Nanobody design against the Klausavirus minor tail protein

A tryptophan in one of the target's loops is the most distinctive residue of this site, with a strand carrying an asparagine and a serine just after it in the chain. The target is the minor tail protein of Klausavirus, possibly a single domain of it, and the binder is a nanobody. Every structure and outcome here is a computer prediction, and none has been measured in an assay.

Target sequence: MKAKREPRTFDFRETYWGHNFSVHGVPTKKNPGKWKRGKFTGWTISTPRPQPGDRMIWQTKLGHIVAKITHVDPYRDPQDMAKVKGRILERVRE

Starting nanobody: DVQLQASGGGSVQAGGSLRLSCVASQNVSSFNFVGWYRQVPGSQRERVALILNDRPQYAGSVEGRFTISRDNAKNSIYLQMNNLKPEDSAVYYCRAFLDDPYWGQGTQVTVSS

Backbone model:
Amino acid sequence: MKAKREPRTFDFRETYWGHNFSVHGVPTKKNPGKWKRGKFTGWTISTPRPQPGDRMIWQTKLGHIVAKITHVDPYRDPQDMAKVKGRILERVRE
Amino acid sequence: DVQLQASGGGSVQAGGSLRLSCVASQNVSSFNFVGWYRQVPGSQRERVALILNDRPQYAGSVEGRFTISRDNAKNSIYLQMNNLKPEDSAVYYCRAFLDDPYWGQGTQVTVSS
Repeated sequence: MKAKREPRTFDFRETYWGHNFSVHGVPTKKNPGKWKRGKFTGWTISTPRPQPGDRMIWQTKLGHIVAKITHVDPYRDPQDMAKVKGRILERVRE
Repeated sequence: DVQLQASGGGSVQAGGSLRLSCVASQNVSSFNFVGWYRQVPGSQRERVALILNDRPQYAGSVEGRFTISRDNAKNSIYLQMNNLKPEDSAVYYCRAFLDDPYWGQGTQVTVSS
């Protein structure tokens, strides 16, 4: 069995060189331009790279989202970029 | 498919300037990420500059010398490169992100001492 690791939280509410995230939702069939509830996809440009089980936070118009990463698909070129997928854990209104 | 056409490369002496252009086949305002990358033979492409959420960001090696910009009316992304150095010699690629990333064709920049 693999040893447990402590999940990390990556806070992308502010982005900067080597610390970027761009969310791409999964649109619903009923409301074009709206996301499927509870899921997200996106891209990270982050060193270190997030891994499955880690959490992410990103800014929304009304607040922020806390999410859990379930899948990470790294690119080979450049190596610090990855496609990510996961589940939304919390939508925080501010 | 989105196509990106990069141009503006060439040869200059150190201290010179070049302006790279990248014309997209669709409206660049639809992209969340736009950026410029460069590659020397035998290495991975390295990120030079990007715009995310209307905020430009730069690699430390080019900050203060390069400026990325976007002109939505011309469907174009630019890289203004000032005070060029021999280590800036590379093939430069534009990149845009929508659902998937798209690459432009490369344009060669050669800086001689």

Numbering runs sequentially along each chain and follows no antibody scheme. In the starting model, the loop tryptophan, W17, meets the binder's R47, L50, Q57 and A59. The binder's F33 rests against the target's N20, S22 and I45. Two framework arginines, R45 and R47, form salt bridges with the target's D77 and D80, while CDR3 reaches the target's H24, Y75 and M81. Each trial changes the working design, meaning the best design so far, and is compared with it.

In trial 1, if Y58->F is introduced, the predicted verdict for binding is no change. This CDR2 residue only grazes the target's W17, with or without its hydroxyl, so the hydroxyl seems to contribute little. The starting sequence remains the working design.

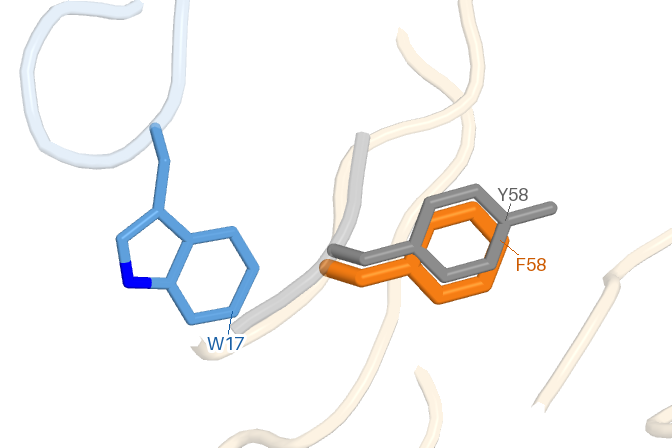
Y58->F is shown beside the target's W17, with the old side chain in gray, the new one in orange and target residues in blue. The close-ups each come from a single predicted structure, whose polar contacts are dashed; only those that persist from model to model count as bonds in the text.

Trial 2 combines F33->N, L50->W, Q57->Y and A59->L, and for this variant binding probably deteriorates sharply. The model cannot place the binder reliably, so only the old contacts are known. F33 in CDR1 lies against the target's N20, S22 and I45, and the three CDR2 residues all touch its W17. Removing a ring at one spot while adding bulk around the tryptophan could spoil the fit, but no single change can be blamed. None is kept.

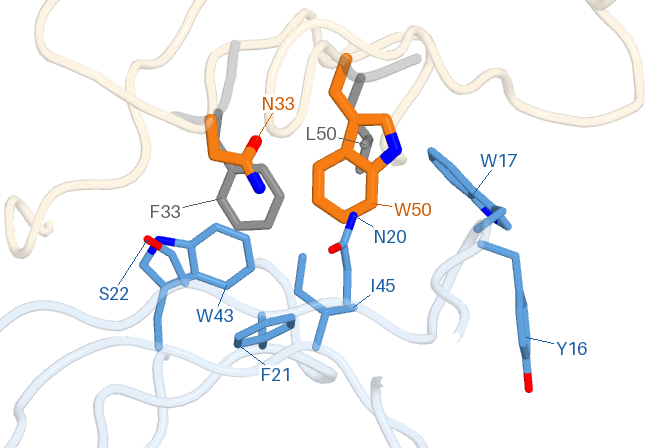
F33->N and L50->W are shown with target residues including W17, N20, S22 and I45.

In trial 3, Q57->L is thought to leave the binder less able to bind the target. The glutamine lies against the target's Y16 and W17 and hydrogen-bonds to the W17 backbone and to N20. Leucine has no polar group for those bonds and keeps only the contact with W17, apparently too little in exchange. The binder's R45 also loses its close packing against the target's D77. Q57 stays.

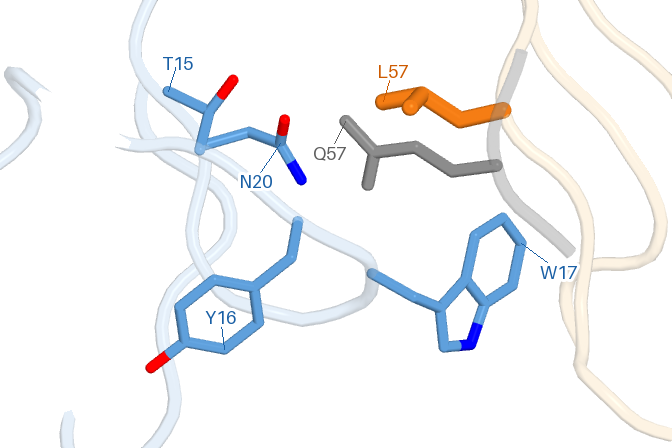
Q57->L is shown with the target's T15, Y16, W17 and N20.

In trial 4, the binder with Q57->V is predicted to underperform the working design by a wide margin. No dependable bound structure emerges. Valine is shorter than leucine, branches next to the backbone and cannot replace glutamine's hydrogen bonds, so it may be too small to span the target's Y16, W17 and N20. The change is dropped.

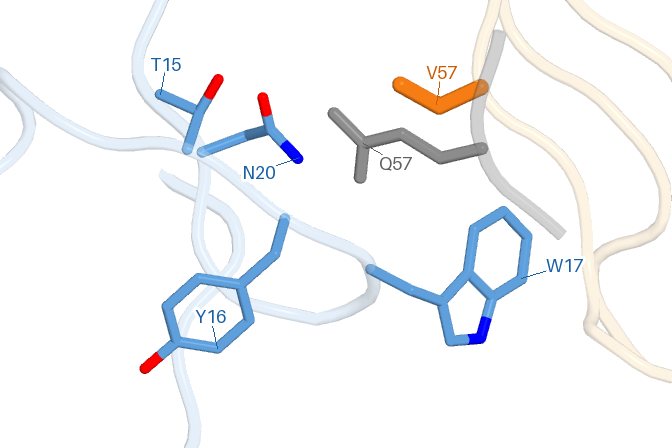
Q57->V is shown with the target's T15, Y16, W17 and N20.

The change in trial 5 is L52->N, and its predicted effect is a tighter hold on the target. Leucine at this CDR2 position touches the target's T15 and N20. Asparagine gives up T15, stays against N20, and hydrogen-bonds to both N20 and the backbone of F21. A small amide probably suits this strand because it offers partners to polar groups that leucine can only cover. N52 enters the working design.

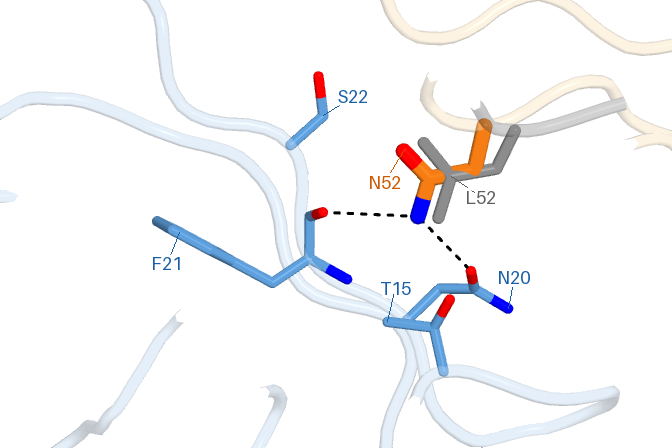
L52->N is shown with the target's T15, N20, F21 and S22.

In trial 6, following F33->Y and N52->F, the binder is expected to bind more weakly. F33 now spans the target's N20, S22, W43, I45 and M81, whereas tyrosine retains only W43 and I45. F52 spreads over the target's T15, N20, F21, S22 and W43 but makes none of asparagine's hydrogen bonds. Elsewhere, the binder's N32 gains a hydrogen bond to the target's S22 and R45 loses its salt bridge with D77. This trial cannot separate the two changes, and neither is kept.

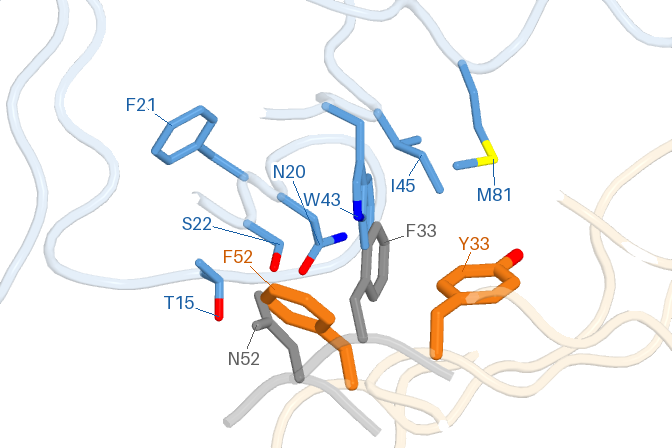
N52->F and F33->Y are shown with target residues including N20, F21, S22, W43 and I45.

In trial 7, if S30->T is introduced, predicted binding stays about the same. Neither side chain at this CDR1 position keeps a lasting contact with the target, so the added methyl group has little to act on. S30 stays.

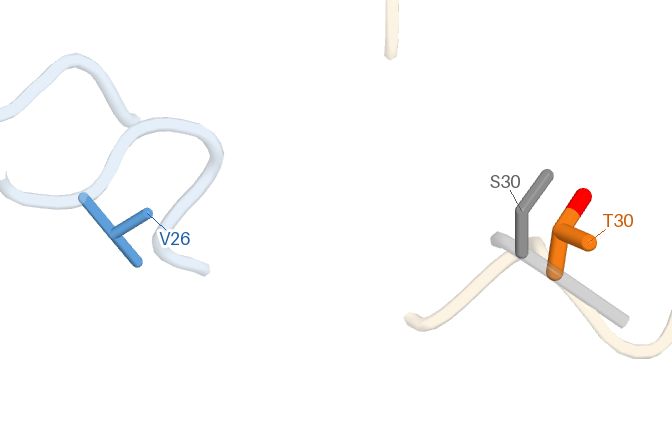
S30->T is shown with the target's V26.

For the N32->E variant in trial 8, binding probably persists unchanged. Asparagine in CDR1 only brushes the target's S22, and the longer glutamate settles against it. In CDR3, L98 gains a backbone hydrogen bond to the target's Y75 and takes over the contact with M81 from F97. These shifts bring no clear net benefit, and N32 stays.

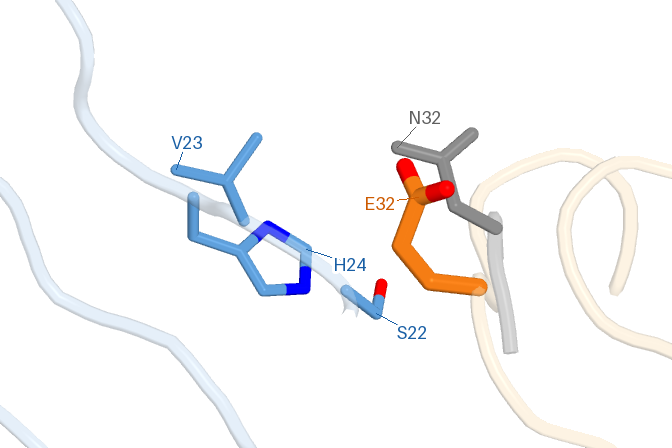
N32->E is shown with the target's S22, V23 and H24.

In trial 9, N52->F on its own is thought to leave the binder less able to bind. The ring covers the target's N20, F21 and S22, but the hydrogen bonds to N20 and the F21 backbone disappear. New interactions between the binder's Y37 and R95 and the target's D80 do not make up the difference. This suggests that position 52 needs polar pairing more than surface coverage, and that N52->F could account for the loss in trial 6. N52 stays.

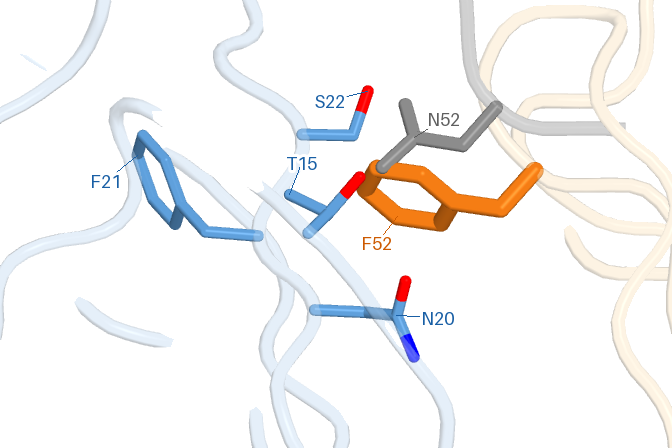
N52->F is shown with the target's T15, N20, F21 and S22.

In trial 10, the binder with N32->A, F33->T, F97->W and L98->F is predicted to underperform the working design. T33 hydrogen-bonds to the target's S22 but gives up phenylalanine's broad contact, including W43, I45 and M81. In CDR3, W97 keeps the target's M81 and loses W43, while F98 settles against H24. A32 skims S22 much as asparagine does. Losing the ring at 33 is a plausible cause, though it is not isolated, and the whole set is dropped.

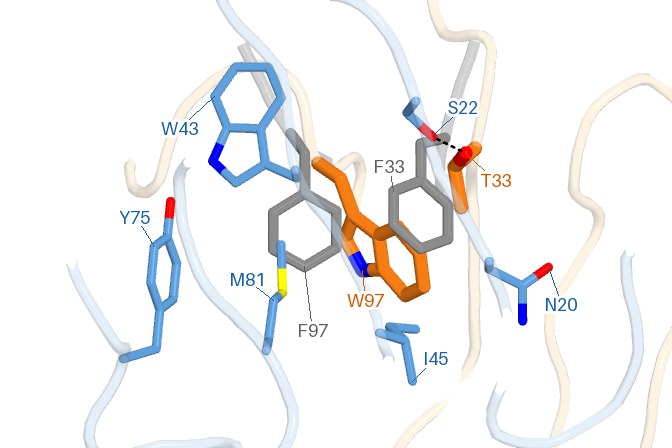
F97->W and F33->T are shown with target residues including S22, W43, I45 and M81.

The change in trial 11 is L50->S, and its predicted effect is a much looser hold. In the working design this CDR2 leucine sits against the target's N20, whereas serine makes only glancing contact with W17. The binder's F33 also loses the target's S22 and I45, and Q57 loses its bond to the W17 backbone. New contacts, including a salt bridge from the binder's D100 to the target's K83, do not compensate. Leucine's bulk probably supports its neighbours at the interface, and it stays.

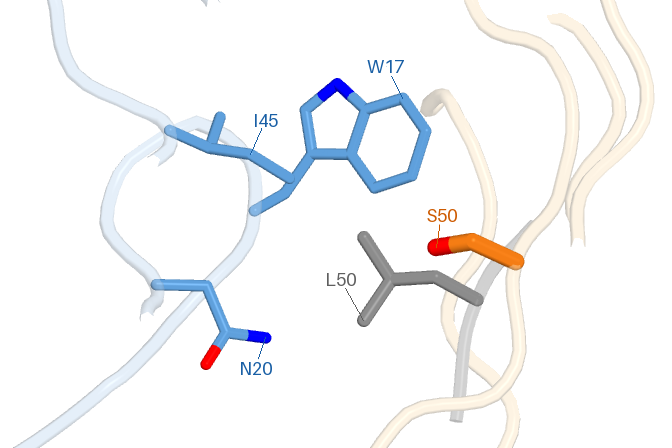
L50->S is shown with the target's W17, N20 and I45.

In trial 12, following Q57->K, the binder is expected to bind more weakly. Lysine, like leucine, keeps only the target's W17, losing Y16 and the hydrogen bonds to the W17 backbone and N20. The binder's F33 slips off the target's S22 and I45, while N32 and N52 pick up W43. Length and a positive charge seem to be no substitute for engaging this whole patch, so Q57 stays.

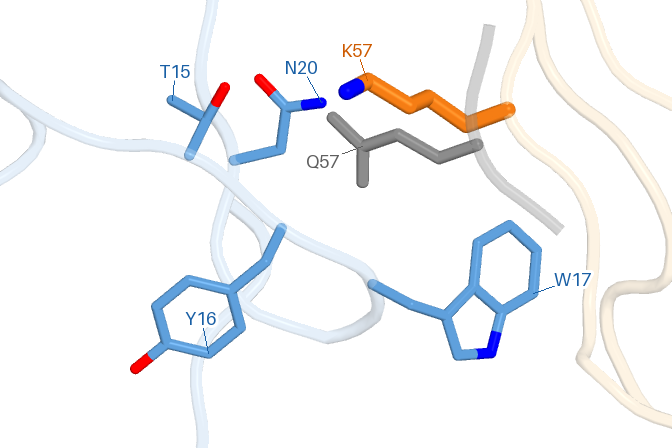
Q57->K is shown with the target's T15, Y16, W17 and N20.

In trial 13, if N32->Y, F33->E, Q57->N and D99->R are introduced, the predicted verdict is severe impairment. The model finds no convincing placement for the binder. N32 and the CDR3 residue D99 have only marginal contacts to lose. However, F33->E puts a charge where a ring meets the target's W43, I45 and M81, and Q57->N shortens a hydrogen-bonding side chain. Either could be costly, but their shares are unknown. None of the changes is kept.

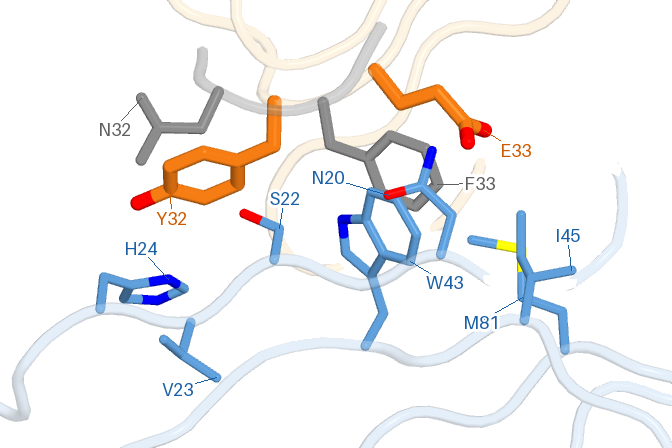
F33->E and N32->Y are shown with target residues including S22, W43, I45 and M81.

For the variant in trial 14, with S29->Y and Q57->F, binding probably improves. Position 29 in CDR1 has no stable target contact before or after. F57 gives up glutamine's hydrogen bonds but lies against the target's T15, Y16, W17 and N20. A broad, flat ring seems able to cover this partly aromatic patch in a way that leucine, valine and lysine cannot. The binder's R55 and W103 also gain hydrogen bonds to the target's T15 and D77 respectively, and F97 trades W43 for P78. Both changes enter the working design.

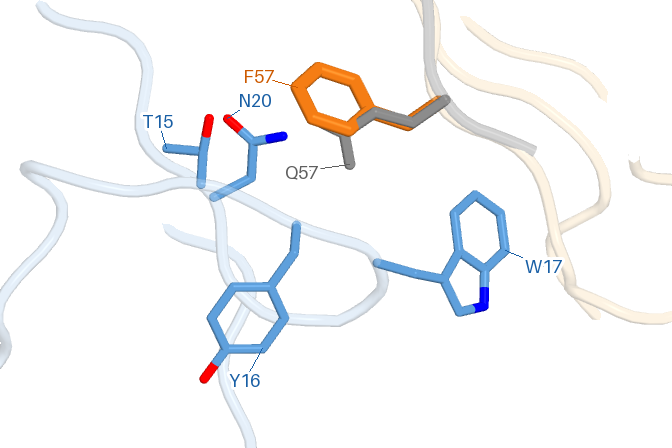
Q57->F is shown with the target's T15, Y16, W17 and N20.

In trial 15, the reversal Y29->S is thought to leave the binder just as able to bind. Neither residue holds a contact with the target. Since the advantage survives without the tyrosine, the predicted gain in trial 14 can be credited to Q57->F. The working design is left as it is, with Y29.

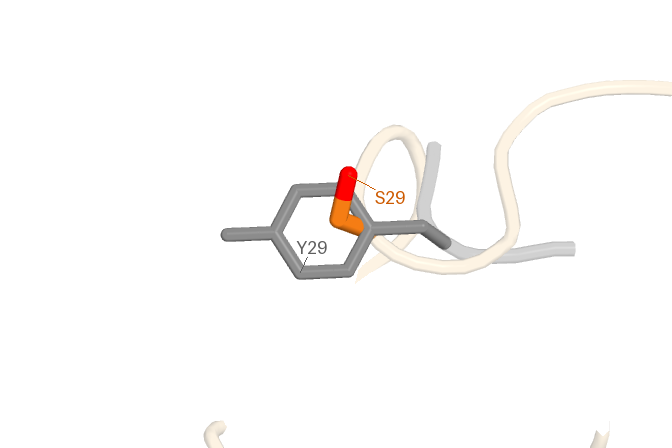
Y29->S is shown, with no target residue close enough to be drawn.

In trial 16, the binder with L98->G and P101->L is predicted to roughly match the working design. L98 only brushes the target's Y75, and glycine brushes W43 instead. Position 101 has no persistent contact as either proline or leucine. These CDR3 side chains appear to carry little of the interface at this stage, and neither change is kept.

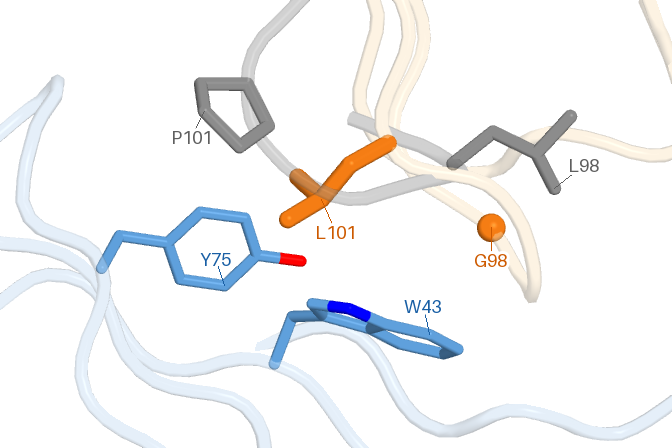
L98->G and P101->L are shown with the target's W43 and Y75.

The changes in trial 17 are R55->A, Y58->F, A59->P and F97->H, and their predicted effect is a tighter hold. H97 keeps the target's P78 and M81, gives up Y75, and hydrogen-bonds to W43 through its own backbone. In CDR2, P59 sits against the target's W17 as alanine does, and F58 still only grazes it. A55 loses the hydrogen bond to the target's T15, and the binder's W103 loses its bond to D77. The new backbone bond may help, as may a rigid proline beside the tryptophan, but the contacts do not settle the cause. All four changes enter the working design.

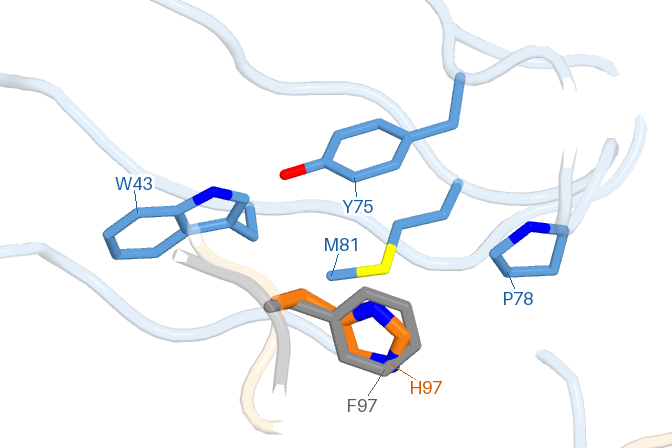
F97->H is shown with the target's W43, Y75, P78 and M81.

In trial 18, following F33->L and N52->Y, the binder is expected to bind far more weakly. The model yields no trustworthy complex. In the working design, F33 touches the target's N20, F21, S22, W43, I45 and M81, and N52 hydrogen-bonds to N20 and the F21 backbone. Shrinking one side chain while enlarging the other probably disrupts their shared fit against the strand, though their effects cannot be separated. Both changes are dropped.

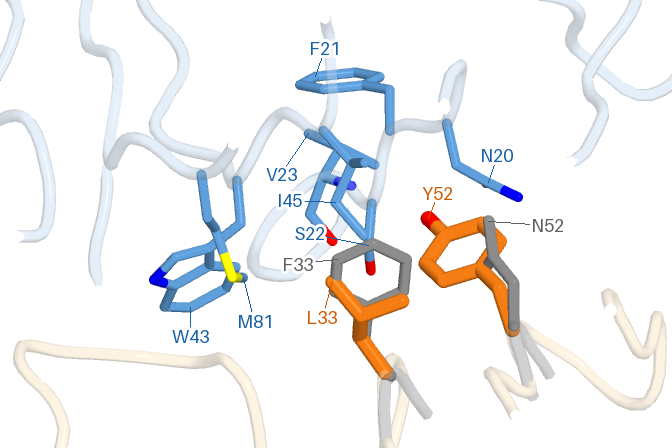
F33->L and N52->Y are shown laid onto the earlier design's pose, with target residues including N20, F21, S22, W43 and I45.

In trial 19, if F57->Y and H97->E are introduced, the predicted verdict is little or no change. Y57 keeps phenylalanine's contacts and adds a hydrogen bond to the target's T15. E97 leaves the target's P78 and M81 to hydrogen-bond with W43 and Y75. Meanwhile the binder's L98 loses its backbone bond to Y75, L50 leaves N20, and D99 swaps its salt bridge with the target's K83 for a backbone hydrogen bond. Gains and losses may cancel, and neither change is kept.

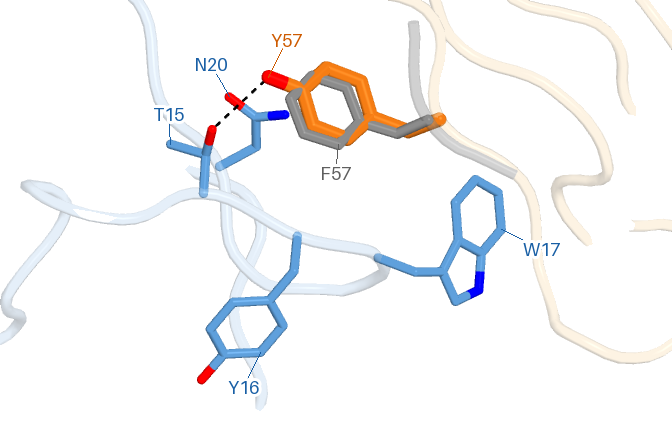
F57->Y is shown with the target's T15, Y16, W17 and N20.

The best design overall is the one from trial 17, carrying S29->Y, L52->N, R55->A, Q57->F, Y58->F, A59->P and F97->H. It is predicted to bind far better than the starting nanobody, and its interface is modelled with confidence.

Final nanobody: DVQLQASGGGSVQAGGSLRLSCVASQNVYSFNFVGWYRQVPGSQRERVALINNDAPFFPGSVEGRFTISRDNAKNSIYLQMNNLKPEDSAVYYCRAHLDDPYWGQGTQVTVSS

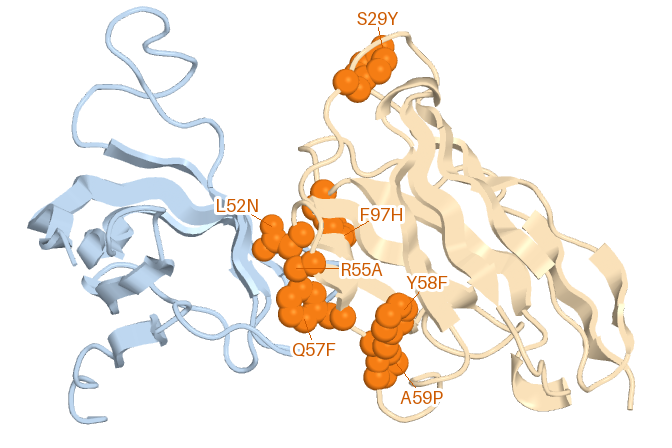
The whole final complex is shown with the target in pale blue, the binder in pale orange and the side chains that differ from the start as orange spheres.

The predictions favor a binder built around positions 33, 50, 52 and 57. At 57 they favor an aromatic ring across the target's T15, Y16, W17 and N20, with phenylalanine best supported and tyrosine tolerated alongside H97->E. At 52 they favor a small amide that pairs with the target's N20 and the F21 backbone. At 50, the hydrophobic bulk of leucine suits the target's N20 and I45. At 33, phenylalanine reaches from the target's N20 strand to W43, I45 and M81. Every variant replacing it fares worse, although each carries other changes too.

Around this core, the favored design places P59 against the target's W17 and H97 against P78 and M81, though neither is tested alone. Its R45, R47 and D99 form salt bridges with the target's D77, D80 and K83 respectively, and Y37 and W103 rest against P78. Of these five binder residues, only D99 is ever varied, and only in combination. The substitutions tried at 29, 30 and 58, N32->E, and L98->G with P101->L make little predicted difference. The predictions argue against leucine, valine or lysine at 57, a bulky ring at 52, serine at 50 and, less directly, giving up the phenylalanine at 33.